Scientist: What surface does this antibody Fv cover on macrophage migration inhibitory factor (MIF) from Oscillospiraceae?

Colleague: Two helical stretches, rich in charged side chains, and an adjoining loop. The structures and binding effects we discuss come from computation, not measurement.

Scientist: The target sequence is: MPYVQVRVSVPLTQEQIEKLAAETLNSIDLIPGKSAPVTMAEIIPDCNLYFGTVDGEPCAIVDVAANNSPDSTDLKAYSKHVCKALNEIAGIELGRIYIKHHANPEWHTGRMFIE

The starting binder is: VH: DVQLQESGPSLVKPSQTLSLTCSVTGDSISGEIVSWIRKFPGNRLEYMGYVYDDDIYYYNPSLKSRISITRDTSKNQYYLDLNSVTTEDTATYYCANYSMTYWGQGTLVTVSA VL: DIVLTQSPATLSVTPGNSVSLSCRASQSVYNSLHWYQQKSHESPRLLIKYIEILESGIPSRFRGRGRGTRFRLSINSVETEDFGMYFCQQSFLKPRTFGGGTKLEIK

Here is the predicted structure of the unmutated complex.
Amino acid sequence: MPYVQVRVSVPLTQEQIEKLAAETLNSIDLIPGKSAPVTMAEIIPDCNLYFGTVDGEPCAIVDVAANNSPDSTDLKAYSKHVCKALNEIAGIELGRIYIKHHANPEWHTGRMFIE
Amino acid sequence: DVQLQESGPSLVKPSQTLSLTCSVTGDSISGEIVSWIRKFPGNRLEYMGYVYDDDIYYYNPSLKSRISITRDTSKNQYYLDLNSVTTEDTATYYCANYSMTYWGQGTLVTVSA
Amino acid sequence: DIVLTQSPATLSVTPGNSVSLSCRASQSVYNSLHWYQQKSHESPRLLIKYIEILESGIPSRFRGRGRGTRFRLSINSVETEDFGMYFCQQSFLKPRTFGGGTKLEIK
């Protein structure tokens, strides 16, 4: 049930999109109790994102939504991995990446409400 | 793909520190976080912990303050230190990536007087 | 810690027959249960992740099923290369833990 939304300010090839999706999904178990098969990752290239100035330099912002607020060490491990993936796959400098973690206790699947 | 290889002494005396090195080559993303696992005589496996860096790591509480897992990013090497060993620490020691999809060959460490 | 109990401890089978191995968890691990194979003098090899997903390169005669606290690994038409140890492993809570193993041996 985690949802990870990755927005980058640059175009990405389909191969880069799939690699980023794989890294965000396959590393989700750095956060205990999370698993890739129930996680959605969305990779959005070509966003109109500006960091500090309107200069066109590459940047990214990531939203990680999960049903609880785990220990910050686990969030740091996941965030650092996603930052490394964005840097190596998409060429985004580490200092130009923000990651936000959200605790969303209420979810509805296609079958049932979860609280 | 990631390749991992353990190295270190095969014999350690009781009360000493067991020190092992894991050398990692291949994919830098998959190989960034290294786990240590040991297999005792009798086929019991124990997850010992992982290291990402100085701030981000995990140690199995069963090992308490005896364990330290560290890395040298310049050498892409990861280190296991287990202090105050006893004969009960005799095991085959493995390093693996975080998802435990790639494993080293393992190294048998015997703790004996 | 989450305790994983595997049964049977040893399973003797004639090649060509099918087998099923059991793993029981002391509490729900949801879908965070995985299966490893270890042959003599080799490192553990991931077979199945998240109950039922075969790792790349694993033959389709291996199949995982289960949910919650009860899991099974099935091997359809056992081949001679399948003999060895099998471990279940959970990643739901820290520390990760392994079952005590099932030895698959020739009858």
């Amino acid at each position: 049930m985690p949802y990870v939304q990755v927005r980058v300010s640059v175009p990405l090839t389909q191969e880069q999109i799939e690699k980023l999706a794989a890294e965000t999904l396959n590393s989700i178990d750095l956060i205990p109790g999370k698993s890739a098969p129930v996680t959605m990752a969305e990779i959005i290239p070509d966003c109109n994102l500006y960091f500090g100035t309107v200069d066109g330099e590459p940047c990214a912002i990531v939203d990680v939504a999960a049903n609880n607020s785990p220990d910050s060490t686990d969030l740091k491990a996941y965030s650092k991995h996603v930052c490394k993936a964005l840097n190596e796959i998409a060429g985004i400098e580490l200092g130009r990446i923000y990651i936000k973690h959200h605790a969303n206790p209420e979810w509805h699947t296609g079958r049932m409400f979860i609280e | 793909d990631v390749q991992l290889q353990e190295s270190g002494p095969s014999l350690v005396k009781p009360s000493q520190t067991l020190s092992l090195t894991c050398s990692v080559t291949g994919d830098s993303i998959s190989g960034e976080i290294v786990s240590w696992i040991r297999k005792f005589p009798g086929n019991r496996l124990e997850y010992m912990g992982y290291v990402y860096d100085d701030d981000i790591y995990y140690y199995n509480p069963s090992l308490k303050s005896r364990i330290s897992i560290t890395r040298d990013t310049s050498k892409n090497q990861y280190y296991l230190d287990l202090n105050s060993v006893t004969t009960e620490d005799t095991a085959t020691y493995y390093c693996a990536n975080y998802s435990m999809t790639y494993w080293g060959q393992g190294t048998l460490v015997t703790v004996s007087a | 810690d989450i305790v994983l109990t595997q049964s049977p401890a040893t399973l003797s089978v004639t090649p060509g027959n099918s087998v099923s191995l059991s793993c029981r968890a002391s509490q729900s691990v949801y879908n965070s249960l995985h299966w490893y194979q270890q042959k003599s003098h080799e490192s553990p090899r991931l077979l199945i992740k998240y109950i039922e997903i075969l790792e790349s390169g694993i033959p389709s005669r291996f199949r995982g099923r289960g949910r919650g606290t009860r899991f099974r690994l099935s091997i359809n038409s056992v081949e001679t290369e399948d003999f060895g140890m099998y471990f279940c492993q959970q990643s739901f809570l820290k520390p990760r833990t392994f079952g005590g193993g099932t030895k698959l041996e020739i009858k």

Numbering runs sequentially along each chain. Binder residues carry HC or LC, for heavy or light chain, and unmarked residues are the target's. Each variant is compared with the template, the best design so far.

What does LC I53W do? That isoleucine, in CDR-L2, only grazes Pro37.

Colleague: The variant is predicted to bind better and becomes the template. Tryptophan lies against both Ala36 and Pro37, so its broad ring probably covers this nonpolar part of the loop more fully.

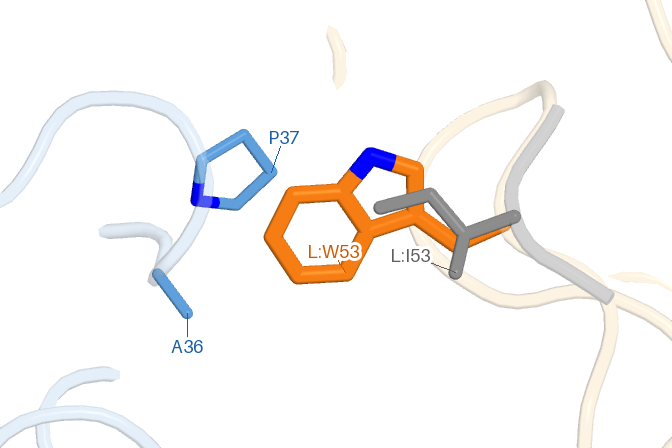
LC I53W beside Ala36 and Pro37, with the old side chain gray, the new one orange and target residues blue. Throughout, dashed lines are the polar contacts of just the one model drawn; a bond that most other predictions lack is treated as absent in the text.

Scientist: And HC I56V, in CDR-H2? The isoleucine rests on Lys76, Ala77 and Lys80.

Colleague: Predicted binding improves, so valine stays. It keeps those contacts, and HC Asp55 gains salt bridges to both lysines, although LC Tyr50 loses a hydrogen bond to Asp29. The smaller side chain may let the acid approach.

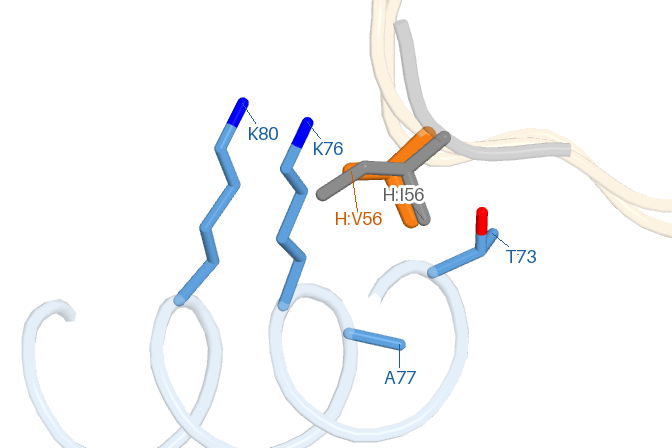
HC I56V with Thr73, Lys76, Ala77 and Lys80.

Scientist: What about HC S30T, where the CDR-H1 serine has no lasting target contact?

Colleague: The prediction is essentially unchanged, and the template stands. Threonine doesn't engage the target either.

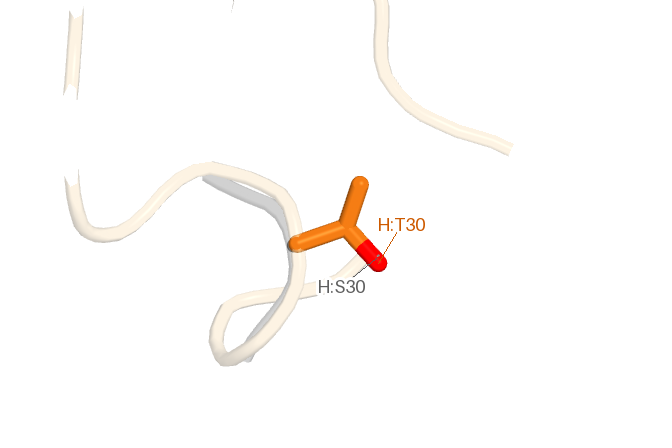
HC S30T, with no target residue near enough to draw.

Scientist: LC Ser91, in CDR-L3, brushes Asp29. How does LC S91T fare?

Colleague: It is expected to bind about equally and isn't kept. Threonine skims Asp29 and Gly33, and LC Tyr50 regains its hydrogen bond, with no evident benefit.

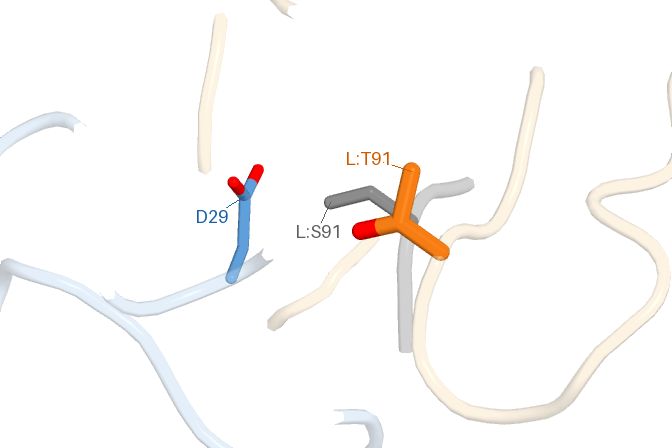
LC S91T near Asp29.

Scientist: HC Y98F removes a hydroxyl from the CDR-H3 ring lying against Asp29 and Leu30. What follows?

Colleague: Better predicted binding, and a new template. Phenylalanine preserves both contacts. Perhaps the ring does the useful work, while the hydroxyl costs more to strip of water than it repays.

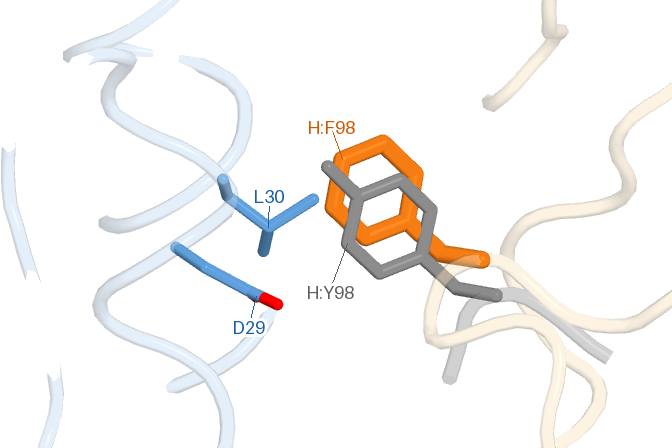
HC Y98F against Asp29 and Leu30.

Scientist: Consider HC E32K + HC I33V + HC Y57T + LC Y30D. HC Glu32 forms a salt bridge with Lys84, HC Ile33 rests on Leu30, HC Tyr57 grazes Thr73, and LC Tyr30 has no steady partner.

Colleague: This set is predicted to bind far worse. The new lysine pairs with Glu88, which loses its hydrogen bond from HC Ser28, and valine scarcely reaches Leu30. Placing a positive charge beside Lys84 may hurt, but the replacements can't be judged separately.

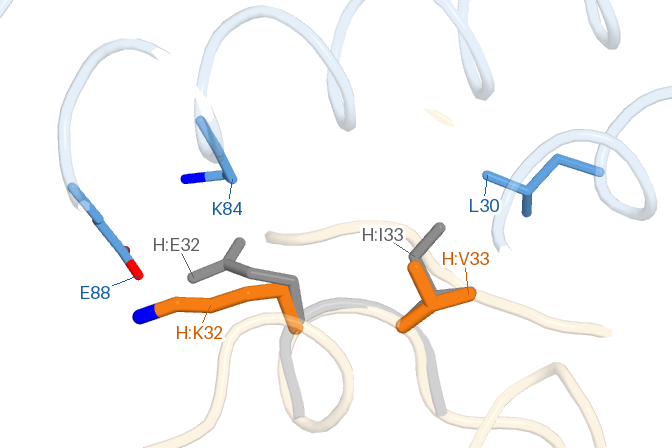
HC E32K + HC I33V with Leu30, Lys84 and Glu88.

Scientist: What of HC D55V + HC Y57R + HC F98L + LC S91D? The aspartate bridges Lys76 and Lys80, the phenylalanine covers Asp29 and Leu30, and the others touch the target lightly.

Colleague: Predicted binding falls sharply. No reliable binding arrangement emerges, so new contacts can't be described. Removing an acid and adding arginine near the lysines is one plausible cause.

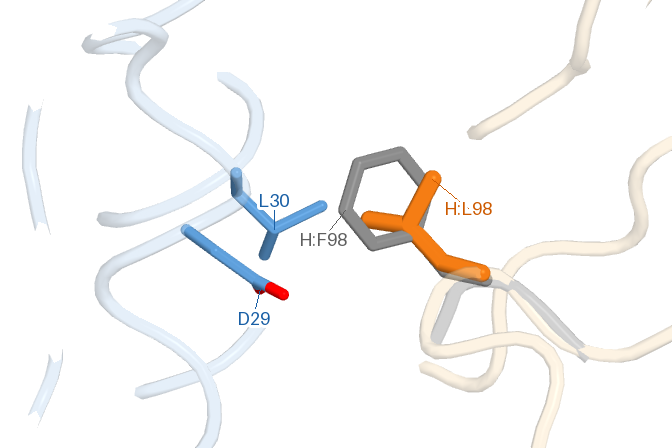
HC F98L with Asp29 and Leu30, the variant overlaid on the earlier design's pose.

Scientist: How about HC I29L + LC Y50F + LC K94R + LC R96T? HC Ile29 contacts Glu23, Glu88 and Ile89, and LC Tyr50 lines Ser35 through Pro37. LC Lys94 rests on Pro32 and pairs with Asp74, while LC Arg96 brushes Asp29.

Colleague: The combination is predicted to bind worse. Leucine gains His81, Lys84 and Ala85 but leaves Ile89, phenylalanine loses Ala36, and threonine has no steady contact. Arginine keeps the salt bridge and adds a hydrogen bond to the Leu30 backbone. The lost nonpolar contacts may outweigh the gains.

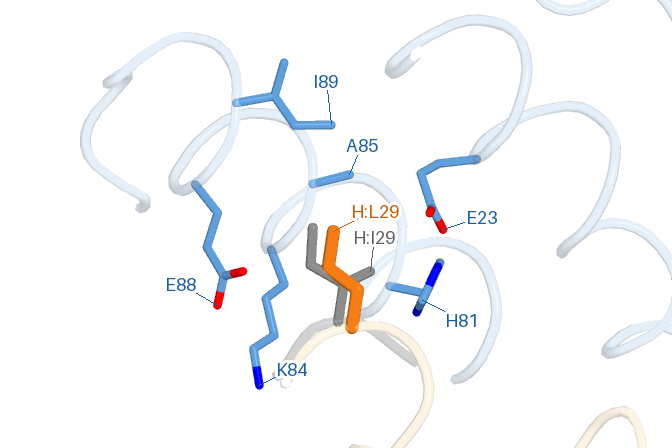
HC I29L among Glu23, His81, Lys84, Ala85, Glu88 and Ile89.

Scientist: And HC I29T + HC Y52L + HC Y57T + HC F98Y? HC Tyr52 lies on Lys80 and hydrogen-bonds to its backbone; the others have the contacts we've described.

Colleague: Again, worse binding is expected. HC Thr29 hydrogen-bonds to Glu88 but loses Ile89, leucine contacts Lys80 and His81, and HC Thr57 leaves the target. HC Tyr98 hydrogen-bonds to Asp29. These polar gains apparently don't compensate, though no single cause is isolated.

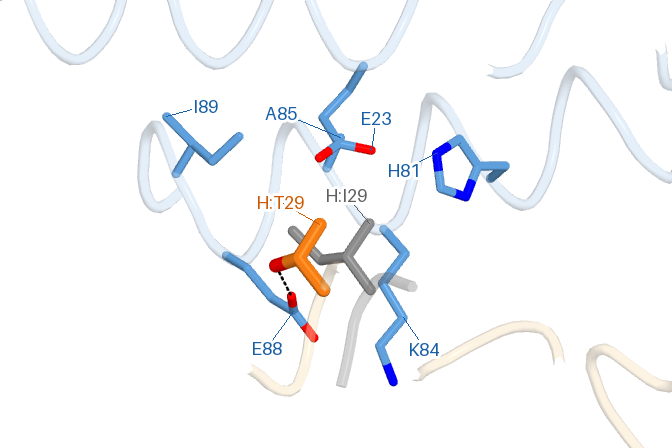
HC I29T among Glu23, His81, Lys84, Ala85, Glu88 and Ile89.

Scientist: LC K49V replaces a framework lysine with no steady target contact. Does it matter?

Colleague: It is predicted to bind much worse. Valine makes no steady contact either, but LC Tyr50 and LC Trp53 both lose Ala36. The lysine may help position CDR-L2, although the contacts hardly explain so large a drop.

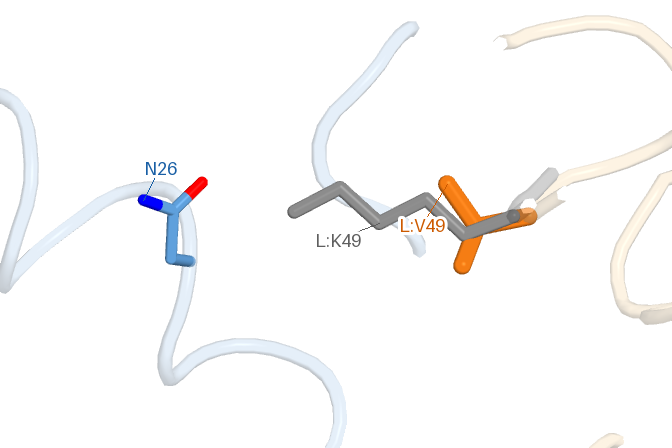
LC K49V near Asn26.

Scientist: What happens with LC W53I, removing the ring from Ala36 and Pro37?

Colleague: The reversal weakens predicted binding. Isoleucine holds only Pro37, supporting the idea that covering both residues matters.

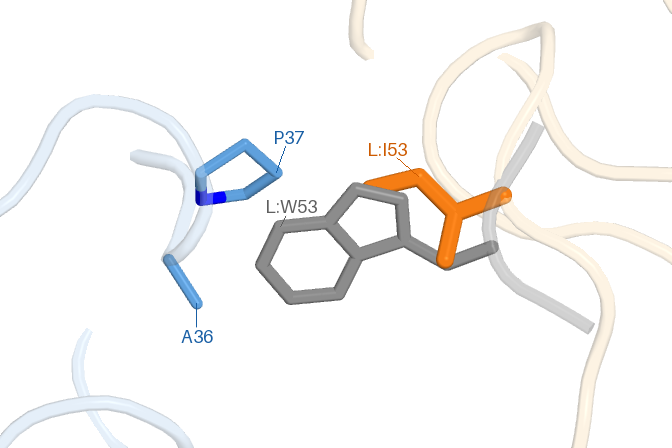
LC W53I beside Ala36 and Pro37.

Scientist: And HC D55Y, replacing the acid between Lys76 and Lys80?

Colleague: That variant is predicted to bind worse. Tyrosine finds no steady partner, and a new salt bridge from LC Lys94 to Asp71 seemingly can't make up for the lost pairing with the lysines.

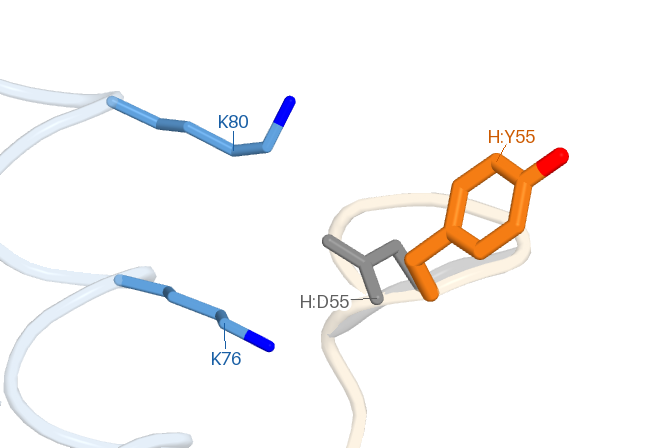
HC D55Y with Lys76 and Lys80.

Scientist: Take HC S28Y + HC I29L + HC Y50L + HC Y52W. The serine hydrogen-bonds to Glu88, beside the isoleucine on Ile89. HC Tyr50 skims Thr73, Asp74 and Ala77, and HC Tyr52 holds Lys80.

Colleague: Predicted binding is far poorer. HC Tyr28 and HC Leu50 make no steady contacts, HC Leu29 misses Ile89, and tryptophan only grazes Ala77. The grip on the helix seems to loosen in several places at once.

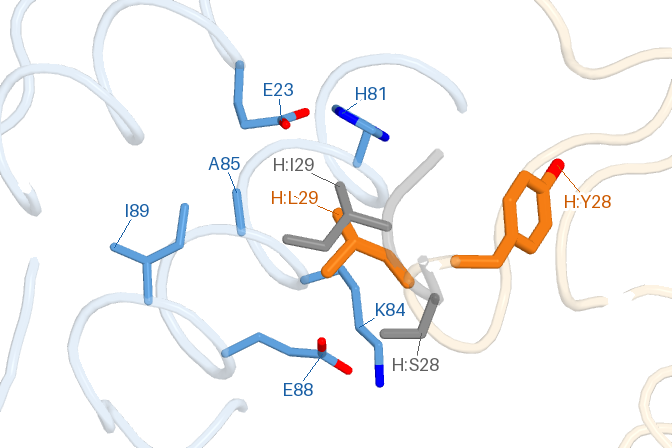
HC I29L + HC S28Y with Glu23, His81, Lys84, Ala85, Glu88 and Ile89.

Scientist: HC Asp53 also has a salt bridge to Lys80. What does HC D53Y give?

Colleague: Worse binding, by the prediction. Tyrosine lies against Lys80, and HC Tyr52 gains contacts with Ala77 and His81, yet the charge pair appears to be worth more.

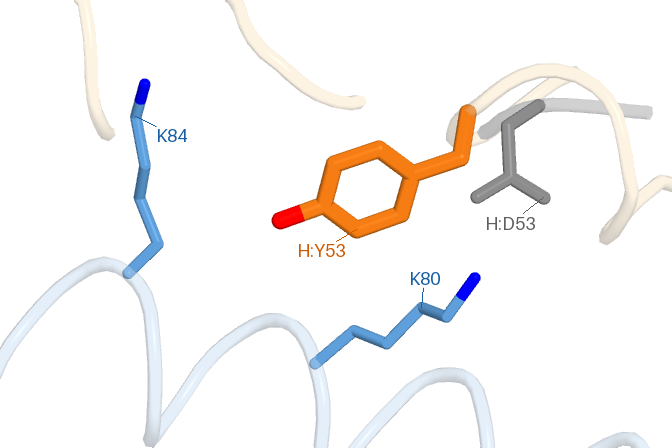
HC D53Y with Lys80 and Lys84.

Scientist: How does HC I33V + HC Y52L + HC Y57W + LC F92W do? The HC residues touch Leu30, Lys80 and Thr73, respectively. LC Phe92 lies on Gly33, with a hydrogen bond between their backbones.

Colleague: It is predicted to bind better, and all these replacements enter the template. Leucine covers Ala77 and Lys80, valine brushes Leu30 and His81, and the tryptophans retain their predecessors' contacts. HC Ile29 gains Ala85, while HC Glu32 trades its Lys84 salt bridge for a hydrogen bond to His81. The helix may fit more snugly, but HC I33V and HC Y52L also appear in poorer variants, so credit belongs to the set.

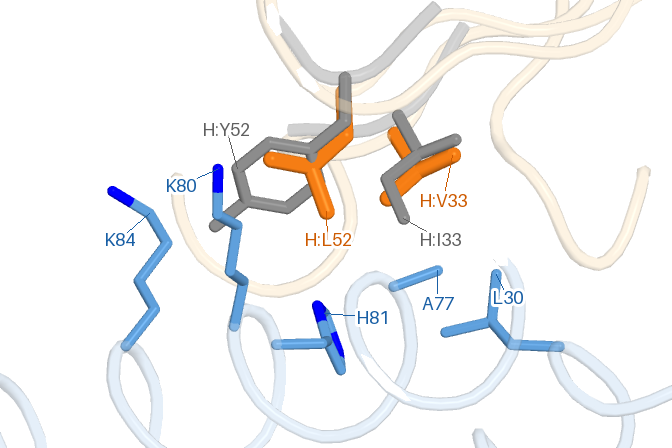
HC Y52L + HC I33V with Leu30, Ala77, Lys80, His81 and Lys84.

Scientist: What about LC Y50K? Here the tyrosine hydrogen-bonds to Asp29 and lines Ser35, Ala36 and Pro37.

Colleague: Expected binding drops steeply. The complex can't be modelled with confidence. A flexible, charged chain is probably a poor substitute for a flat ring on this loop, even with Asp29 nearby.

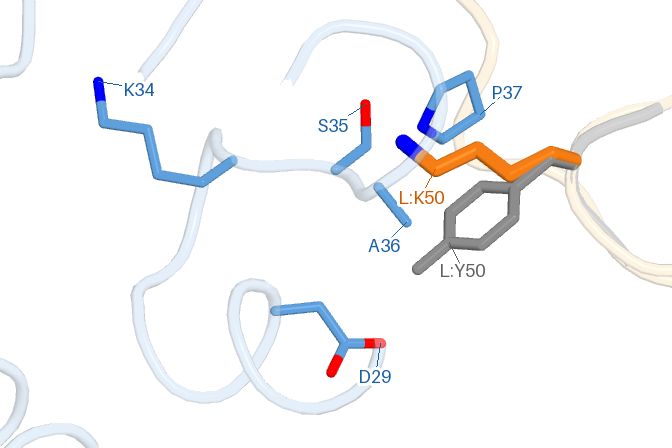
LC Y50K with Asp29 and Lys34 through Pro37, the variant overlaid on the earlier design's pose.

Scientist: And HC S28E, at the serine hydrogen-bonded to Glu88?

Colleague: Predicted binding stays about level, so serine remains. Glutamate gains a salt bridge to Lys84 but sits near the like charge of Glu88, and the effects may cancel.

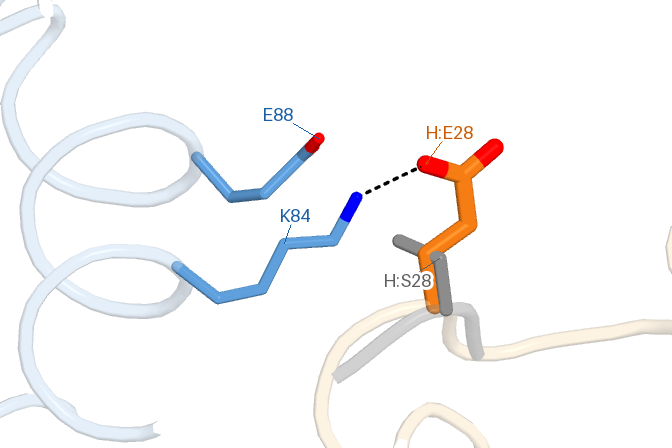
HC S28E with Lys84 and Glu88.

Scientist: Which design comes out best overall?

Colleague: The one carrying HC I33V + HC Y52L + HC I56V + HC Y57W + HC Y98F + LC I53W + LC F92W. It is predicted to bind far better than the start, with a confidently modelled interface.

Its sequence is: VH: DVQLQESGPSLVKPSQTLSLTCSVTGDSISGEVVSWIRKFPGNRLEYMGYVLDDDVWYYNPSLKSRISITRDTSKNQYYLDLNSVTTEDTATYYCANFSMTYWGQGTLVTVSA VL: DIVLTQSPATLSVTPGNSVSLSCRASQSVYNSLHWYQQKSHESPRLLIKYIEWLESGIPSRFRGRGRGTRFRLSINSVETEDFGMYFCQQSWLKPRTFGGGTKLEIK

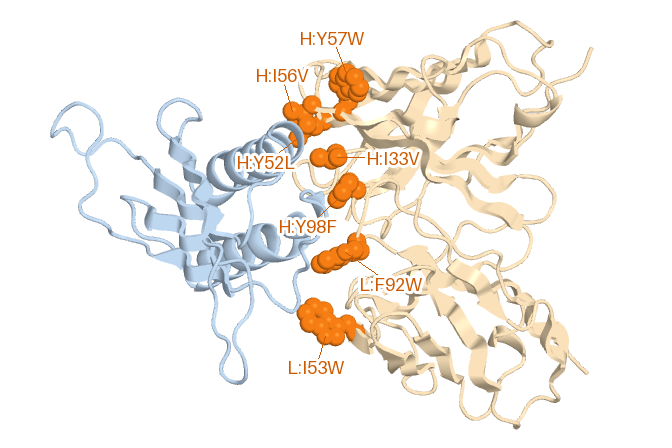
The whole final complex, with the target pale blue, the binder pale orange and side chains differing from the start as orange spheres.

Scientist: So what does this target want from a binder?

Colleague: The predictions favor aromatic rings over the Ser35 to Pro37 loop, from LC Tyr50 and LC Trp53, and phenylalanine at HC 98 against Asp29 and Leu30. Lys76 and Lys80 call for acids at HC 53 and HC 55, with a compact valine at HC 56.

With less direct evidence, they favor HC Ile29 reaching Ile89, HC Glu32 by His81 and Lys84, HC Leu52 on Ala77, LC Trp92 on Gly33, and a positive charge at LC 94 facing Asp74.

They argue against trading the lysine-facing acids for tyrosine, shrinking LC Trp53, or putting lysine at LC 50. They also favor keeping LC Lys49, despite its lack of steady contact with the target.